Student: A tyrosine sits on a strand of our target, a Lactobacillus Nudix hydrolase family protein, among hydrophobic side chains with acidic ones nearby. How does a nanobody meet that surface?

The target is: MRARVILYNNENKAVLLIHRLKNGRNYWVIPGGGAENNEAPVDTAIREINEELNIHLKLADLIHFFKCEGKEYEEFFYTEIPYITAPKISGEEKERSSSDNVYQPEWVAIKELPKINLMPPEIAAKIVTLI

The starting nanobody is: EVQLLESGGGEVQPGGSLRLSCAASGFTISDYPMHWYRQAPGKQREWVSTIFKSGNTNYASSVKGRFTISRDNAKNTLYLQMSSLRAEDTAVYYCAKLPTSLTNPGNLYYWGQGTLVTVKP

Computed backbone of the complex, before any changes:
């Protein structure tokens, strides 16, 4: 089970994503990760966002948005955050980063989401349609 | 300045209905996602419902099918229509907006003062 958080900024109409370059392949993912120690999805979301981005969310900040049952069960939450200038990757992702395995936090305007390789593919339409 | 003023709470019997209102000033509610939260005595504040800028809505599973969030953009007012009320719905209800990041550091949401809903046994 994985949990991810759509980190939305309303002033800029943008979401904070992780831009990946892995073995020459460019794609974007919504920040988050796998559950540990039988965590509830909301606790996974809070922990992963803190570890990856040093953003401290509380339970009340998370709004259920979407569930995806593809290859691995994923739960998507939504929250609103202030704009973060020059966001930086932290934690394990920072330590894994190299010239051919990049983790770059990046603000992307919601209008631009259909134009990038955002994974999973259906989430771009969900964000554009619902927000 | 941003202000949110909840009203419409009161006492009601199980199965009853109430409509909560949240009068907003200092911003246009249709420009932002707007939320309802509640806090029962001795419990943490919990999310109830959201209306997104698009007009689309989402609900906590505990209230889905019983509560309806809406807004009147001309009155700059957010609503929560509650029906089939149960004892576990007893709480102070708050409307919420994401604070402007430049003027309210350390507080993710603006909250109103709340309105008490009591569902009597």
């Amino acid at each position: 089970m994985r949990a991810r958080v759509i980190l939305y900024n309303n002033e800029n109409k943008a979401v904070l994503l992780i831009h990946r370059l892995k073995n020459g392949r460019n794609y974007w993912v919504i920040p988050g990760g796998g559950a540990e120690n039988n965590e509830a999805p909301v606790d996974t979301a809070i922990r992963e966002i803190n570890e990856e981005l040093n953003i401290h969310l509380k339970l009340a900040d998370l709004i259920h948005f979407f569930k995806c049952e593809g290859k691995e069960y994923e739960e998507f939450f939504y929250t609103e955050i202030p704009y973060i200038t020059a966001p930086k990757i932290s934690g394990e992702e920072k330590e894994r980063s190299s010239s051919d395995n990049v983790y770059q936090p990046e603000w992307v305007a919601i209008k631009e989401l259909p134009k990038i390789n955002l994974m999973p593919p259906e989430i771009a339409a969900k964000i554009v349609t619902l927000i | 300045e941003v202000q949110l003023l909840e009203s419409g709470g009161g006492e009601v019997q199980p199965g009853g209905s109430l409509r909560l209102s949240c009068a907003a000033s200092g911003f246009t509610i249709s420009d932002y996602p707007m939320h309802w939260y509640r806090q029962a005595p001795g419990k943490q504040r919990e999310w109830v419902s959201t209306i997104f800028k698009s007009g689309n809505t989402n609900y906590a599973s505990s209230v889905k099918g019983r509560f309806t969030i809406s807004r009147d953009n001309a009155k700059n007012t957010l609503y929560l229509q509650m029906s089939s009320l149960r004892a576990e719905d007893t709480a102070v209800y708050y409307c919420a907006k994401l604070p402007t990041s430049l003027t309210n550091p350390g507080n993710l949401y603006y909250w109103g003062q709340g309105t008490l809903v009591t569902v009597k046994p």

Tutor: Its CDR2 residue Phe52 rests against that tyrosine, the target's Tyr78, along with Phe65, Leu130 and Ile131. Every structure and outcome here is computed, and nothing is measured. Numbering runs sequentially along each chain, not by an antibody scheme. Substitutions are always in the binder, and each step starts from the template, the best design so far.

Student: Phe52 occupies that patch, and Ser54 hydrogen-bonds to the target's Leu130 backbone. What do Phe52Tyr and Ser54Ile do?

Tutor: The pair ranks lower, with no reliable pose. Burying a hydroxyl or losing the hydrogen bond could be responsible.

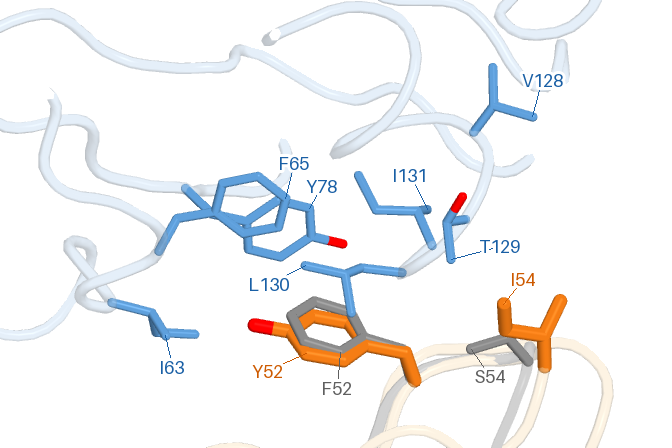
Phe52Tyr and Ser54Ile overlaid on the template's pose, with old side chains gray, new ones orange, and target residues including Tyr78 and Leu130 blue. In every panel, a dashed line is a polar contact in that particular model; a bond that most other predictions lack is treated as absent in the text.

Student: Tyr109 in CDR3 lies against the target's Asp61 and bonds to its backbone. What about Tyr109Ile?

Tutor: The predicted effect is negative, and the binder's placement becomes uncertain. Isoleucine cannot supply that hydrogen bond, which may matter.

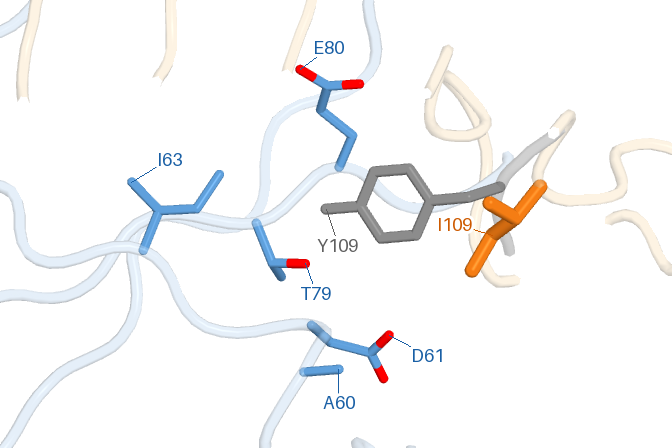
Tyr109Ile overlaid on the template's pose near target Ala60 and Asp61.

Student: Pro33 meets the target's Glu80, while Thr100 grazes its Glu11. And Pro33Phe with Thr100Asp?

Tutor: They come out behind, without a dependable pose. The ring may crowd CDR1, or aspartate may repel the target's Glu11.

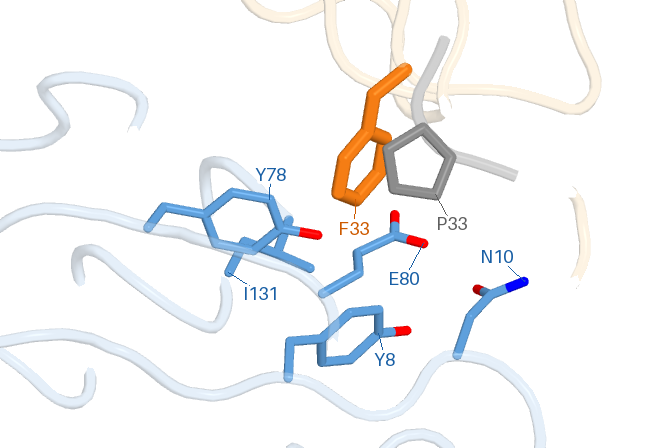
Pro33Phe near target Asn10, Tyr78 and Glu80.

Student: Back at the hydrophobic patch and the target's Leu130 backbone, how do Phe52Ile and Ser54Thr fare?

Tutor: The calculation disfavors them and leaves the pose unresolved. Threonine keeps a hydroxyl, so I suspect the missing ring, though neither substitution is isolated.

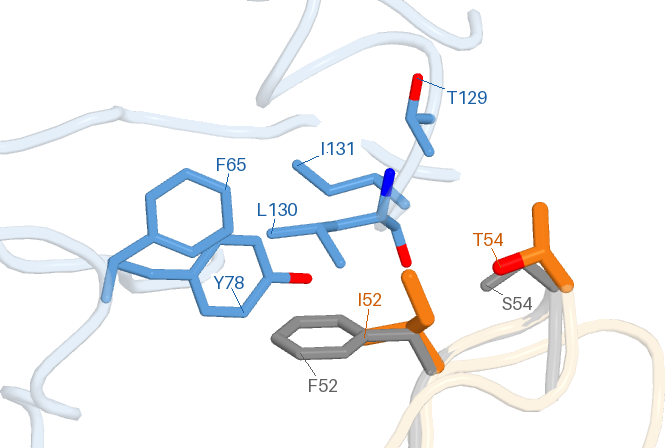
Phe52Ile and Ser54Thr overlaid on the template's pose by target Phe65, Tyr78 and Leu130.

Student: What about Pro33Met alone, where proline touches the target's Glu80?

Tutor: It underperforms in silico, and no trustworthy pose emerges. Compact, rigid proline may shape CDR1 in a way that larger residues cannot.

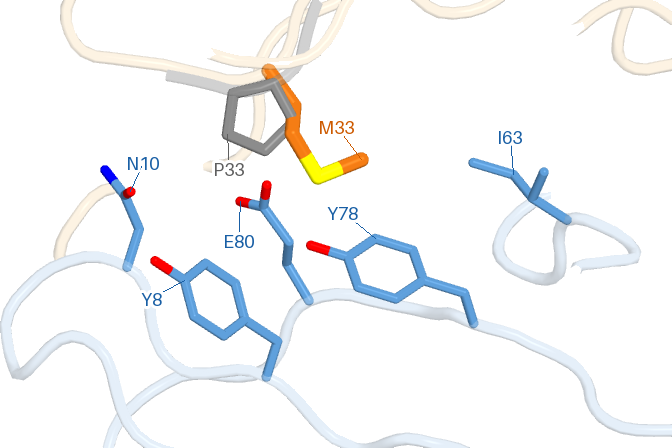
Pro33Met beside target Asn10, Tyr78 and Glu80.

Student: Thr50 only brushes the target's Ile63. What happens with Thr50Leu?

Tutor: It ranks higher and enters the template. Leu50 reaches the target's Tyr78, plausibly extending the hydrophobic contact. The binder's Pro33 also gains target Asn10, and its Tyr37 leaves target Ala60 to hydrogen-bond with Asp61.

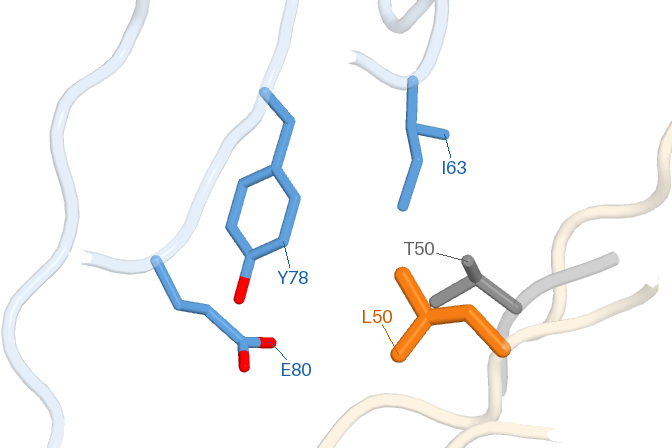
Thr50Leu among target Ile63, Tyr78 and Glu80.

Student: Asn58 hydrogen-bonds to the target's His64 backbone. How does Asn58Leu do?

Tutor: The predicted effect is positive, so it is kept. Leucine gives up the bond and merely skims the target's Ile63, His64 and Phe65, so the contacts do not explain the gain.

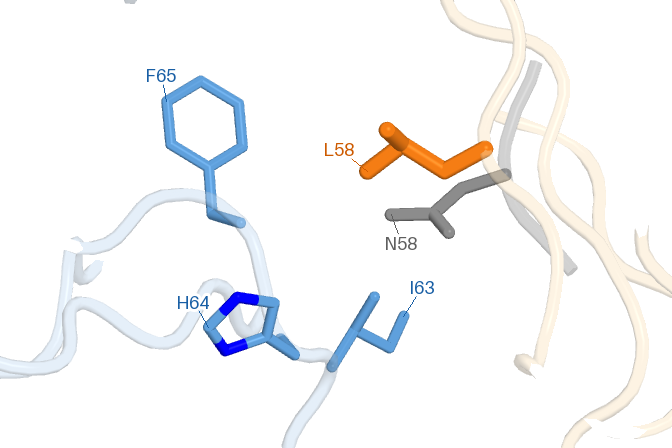
Asn58Leu alongside target Ile63, His64 and Phe65.

Student: Phe52 still touches the target's Phe65, Tyr78, Leu130 and Ile131. What of Phe52Leu?

Tutor: It falls far behind in the prediction, with no settled pose. Being hydrophobic is apparently not enough here.

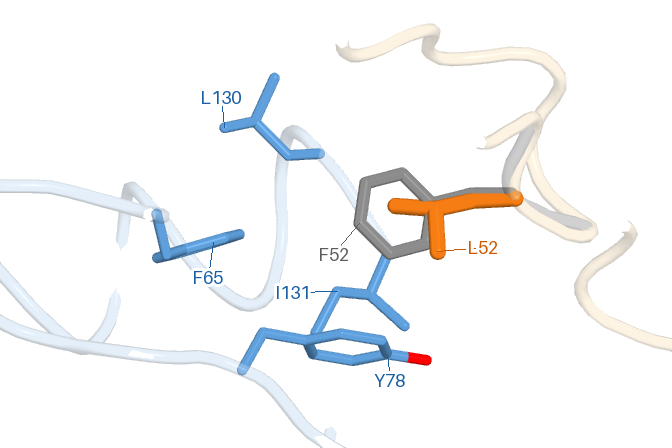
Phe52Leu overlaid on the template's pose amid target Phe65, Tyr78, Leu130 and Ile131.

Student: And Phe52Val, against the same patch?

Tutor: That ranks far lower and cannot be placed reliably. Valine is probably too short to span the surface the ring covers.

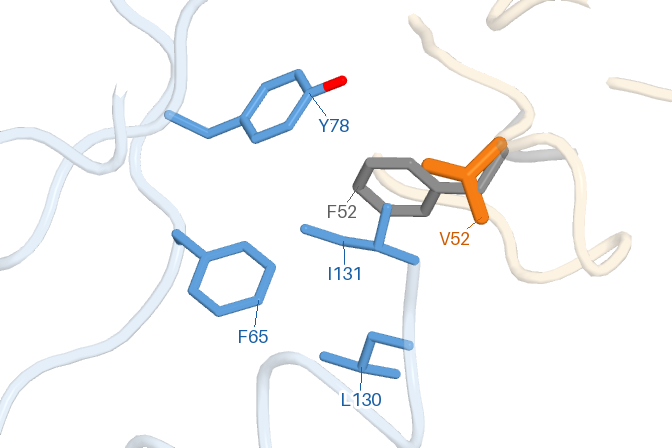
Phe52Val overlaid on the template's pose near target Phe65 and Tyr78.

Student: What about Phe52Tyr there, on its own?

Tutor: It is strongly disfavored, again without a dependable pose. Only a hydroxyl is added, suggesting that the patch lacks room or a polar partner for it.

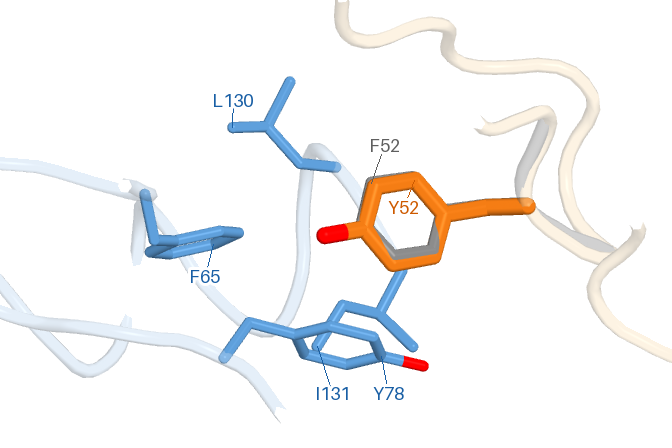
Phe52Tyr overlaid on the template's pose near target Tyr78, Leu130 and Ile131.

Student: Asn56 bonds to the target's backbone at Thr129 and Leu130, and leans on Leu130. What does Asn56Val do?

Tutor: It underperforms the template. Valine keeps the Leu130 contact but loses the hydrogen bonds, the likely cost, even though the binder's Lys53 gains bonds to target Tyr8 and Asn10.

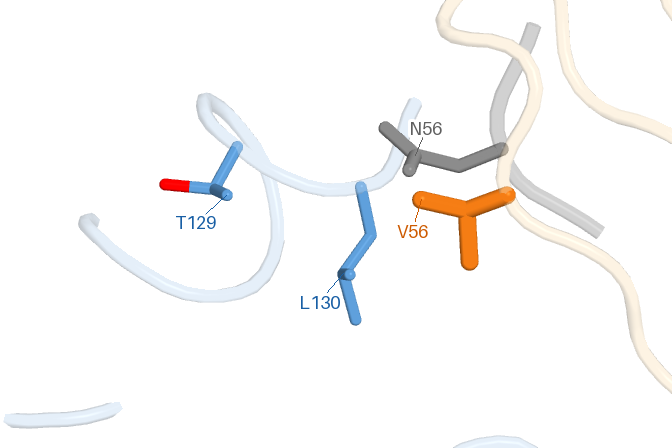
Asn56Val beside target Thr129 and Leu130.

Student: Leu50 rests on the target's Tyr78. How about Leu50Asn?

Tutor: The predicted effect is negative. Asn50 finds no lasting contact, and the binder's Phe52 loses target Phe65. Like the original threonine, asparagine seems too small or polar for this spot.

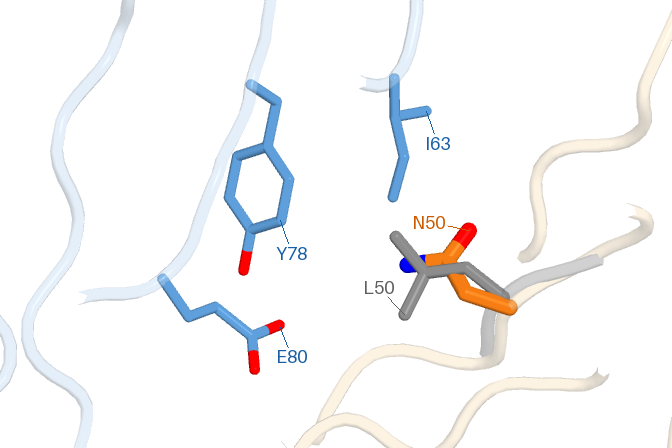
Leu50Asn near target Ile63, Tyr78 and Glu80.

Student: With Phe52 on its patch and Leu98 against the target's Glu80, what follows from Phe52Met and Leu98Tyr?

Tutor: The design ranks far lower, and its pose is uncertain. Losing phenylalanine fits the earlier pattern, but the bulkier Tyr98 could contribute.

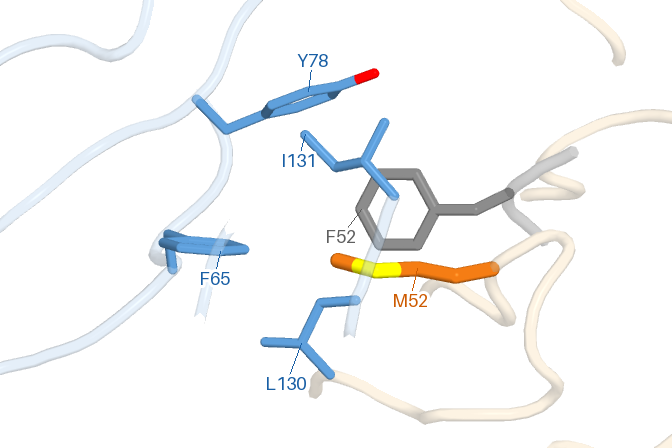
Phe52Met amid target Phe65, Tyr78, Leu130 and Ile131.

Student: Lys53 lies against the target's Lys13, and Thr100 grazes its Glu11 and Pro82. What about Lys53Tyr with Thr100Ser?

Tutor: They come out ahead, and both join the template. Tyr53 keeps the Lys13 contact without pairing two positive charges, while Ser100 just brushes target Glu11. Relieved repulsion is plausible, though this step cannot separate the two substitutions.

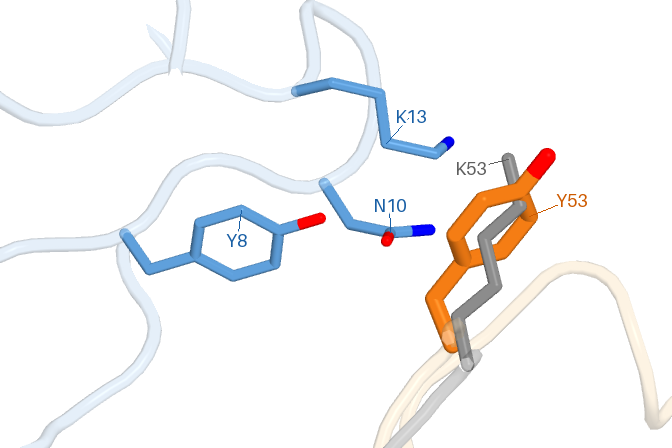
Lys53Tyr by target Tyr8, Asn10 and Lys13.

Student: Pro33 touches the target's Asn10 and Glu80, and the binder's His35 now hydrogen-bonds to Glu80. And Pro33Phe with His35Leu?

Tutor: The predicted effect is strongly negative, with no credible pose. Leucine cannot bond to the carboxylate, and phenylalanine may distort the loop.

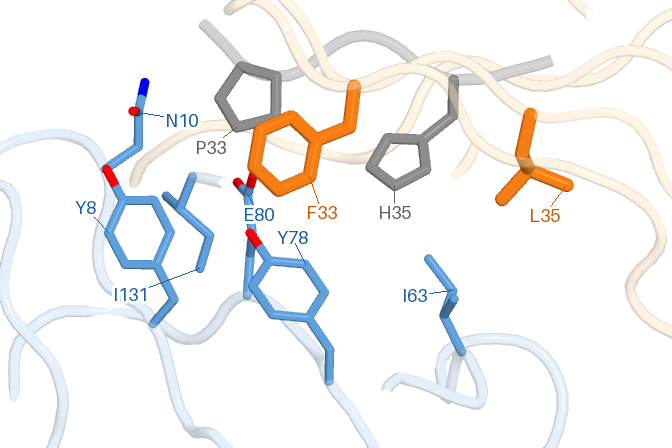
Pro33Phe and His35Leu near target Asn10, Ile63 and Glu80.

Student: Ser100 hardly reaches the target's Glu11. What does the reversal Ser100Thr show?

Tutor: The ranking is essentially unchanged, and serine stays. Threonine makes the same faint contact, so Lys53Tyr probably accounts for the earlier gain.

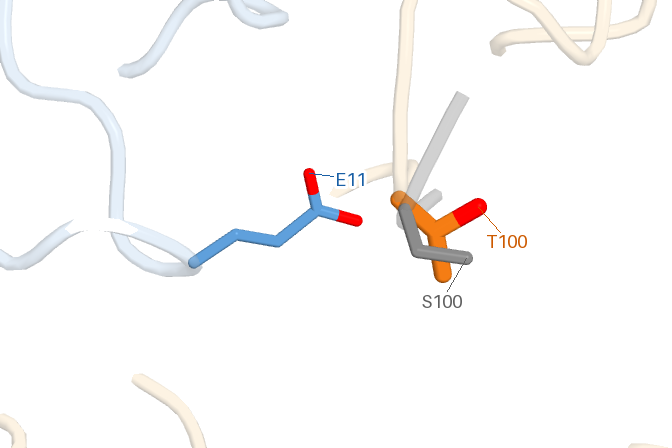
Ser100Thr next to target Glu11.

Student: Leu58 now sits against the target's Phe65. How does Leu58Phe fare?

Tutor: It underperforms by a wide margin. The ring touches target Phe65 and Leu130, while the binder's Tyr37 loses a bond it has regained to the target's Ala60 backbone. Extra bulk may shift the binder, but the contacts hardly explain so large a drop.

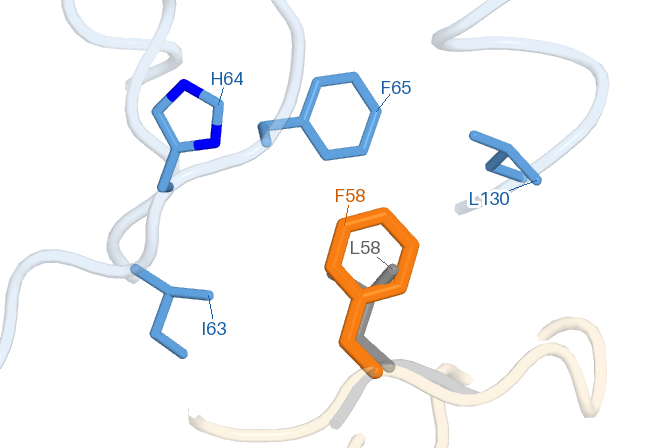
Leu58Phe beside target His64, Phe65 and Leu130.

Student: Tyr32 and Tyr109 now only skim the target's Asn10 and Asp61, respectively. What do Tyr32His and Tyr109Arg do?

Tutor: Together they outperform the template in silico and are kept. His32 hydrogen-bonds to Asn10, and Arg109 forms a salt bridge with Asp61, despite the target's nearby Lys58. The binder's Tyr37 switches from target Ala60 to Asp61, its Leu98 also meets Asp61, and its Ser100 gains a backbone hydrogen bond with target Asn9. Better polar pairing is the likely reason, though neither substitution can be credited alone.

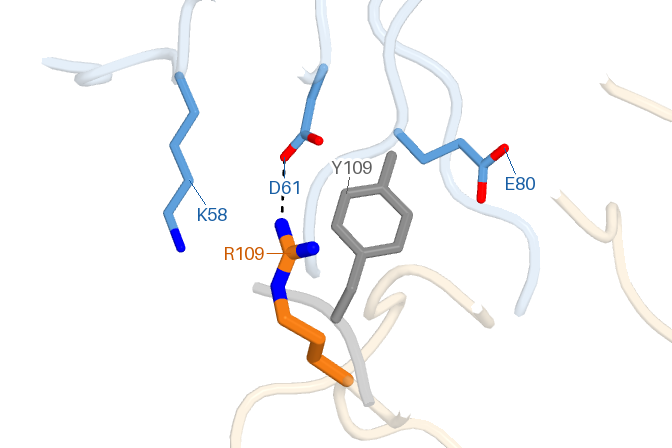
Tyr109Arg near target Lys58, Asp61 and Glu80.

Student: Which design is best overall?

Tutor: The one carrying Tyr32His, Thr50Leu, Lys53Tyr, Asn58Leu, Thr100Ser and Tyr109Arg. It ranks far above the start, and its interface is predicted with confidence.

Its sequence is: EVQLLESGGGEVQPGGSLRLSCAASGFTISDHPMHWYRQAPGKQREWVSLIFYSGNTLYASSVKGRFTISRDNAKNTLYLQMSSLRAEDTAVYYCAKLPSSLTNPGNLRYWGQGTLVTVKP

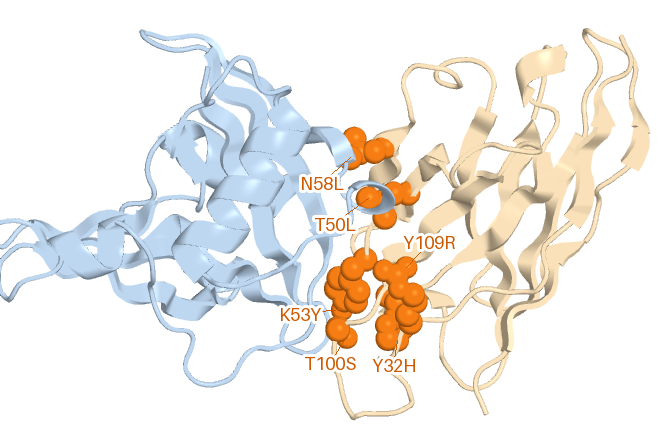
The whole final complex, with the target pale blue, the binder pale orange, and side chains that differ from the start as orange spheres.

Student: So what does this target want from a binder?

Tutor: The predictions favor a hydrophobic center in CDR2: Phe52 on the target's Phe65, Tyr78, Leu130 and Ile131, supported by the binder's Leu50, with leucine also preferred at 58. Beside it, they favor keeping the binder's Asn56, and perhaps Ser54, bonded to the target's backbone, and an uncharged Tyr53 facing target Lys13.

Around that center they favor compact Pro33 and polar partners: the binder's His32 for target Asn10, His35 for target Glu80, and Tyr37 and Arg109 for target Asp61, although those pairings rest on modelled contacts and combined substitutions. Serine and threonine do about equally well at binder position 100. The calculation argues against replacing Phe52, even with tyrosine, enlarging position 33, putting phenylalanine at 58 or a small polar residue at 50, and placing aliphatic side chains at 56 or 109.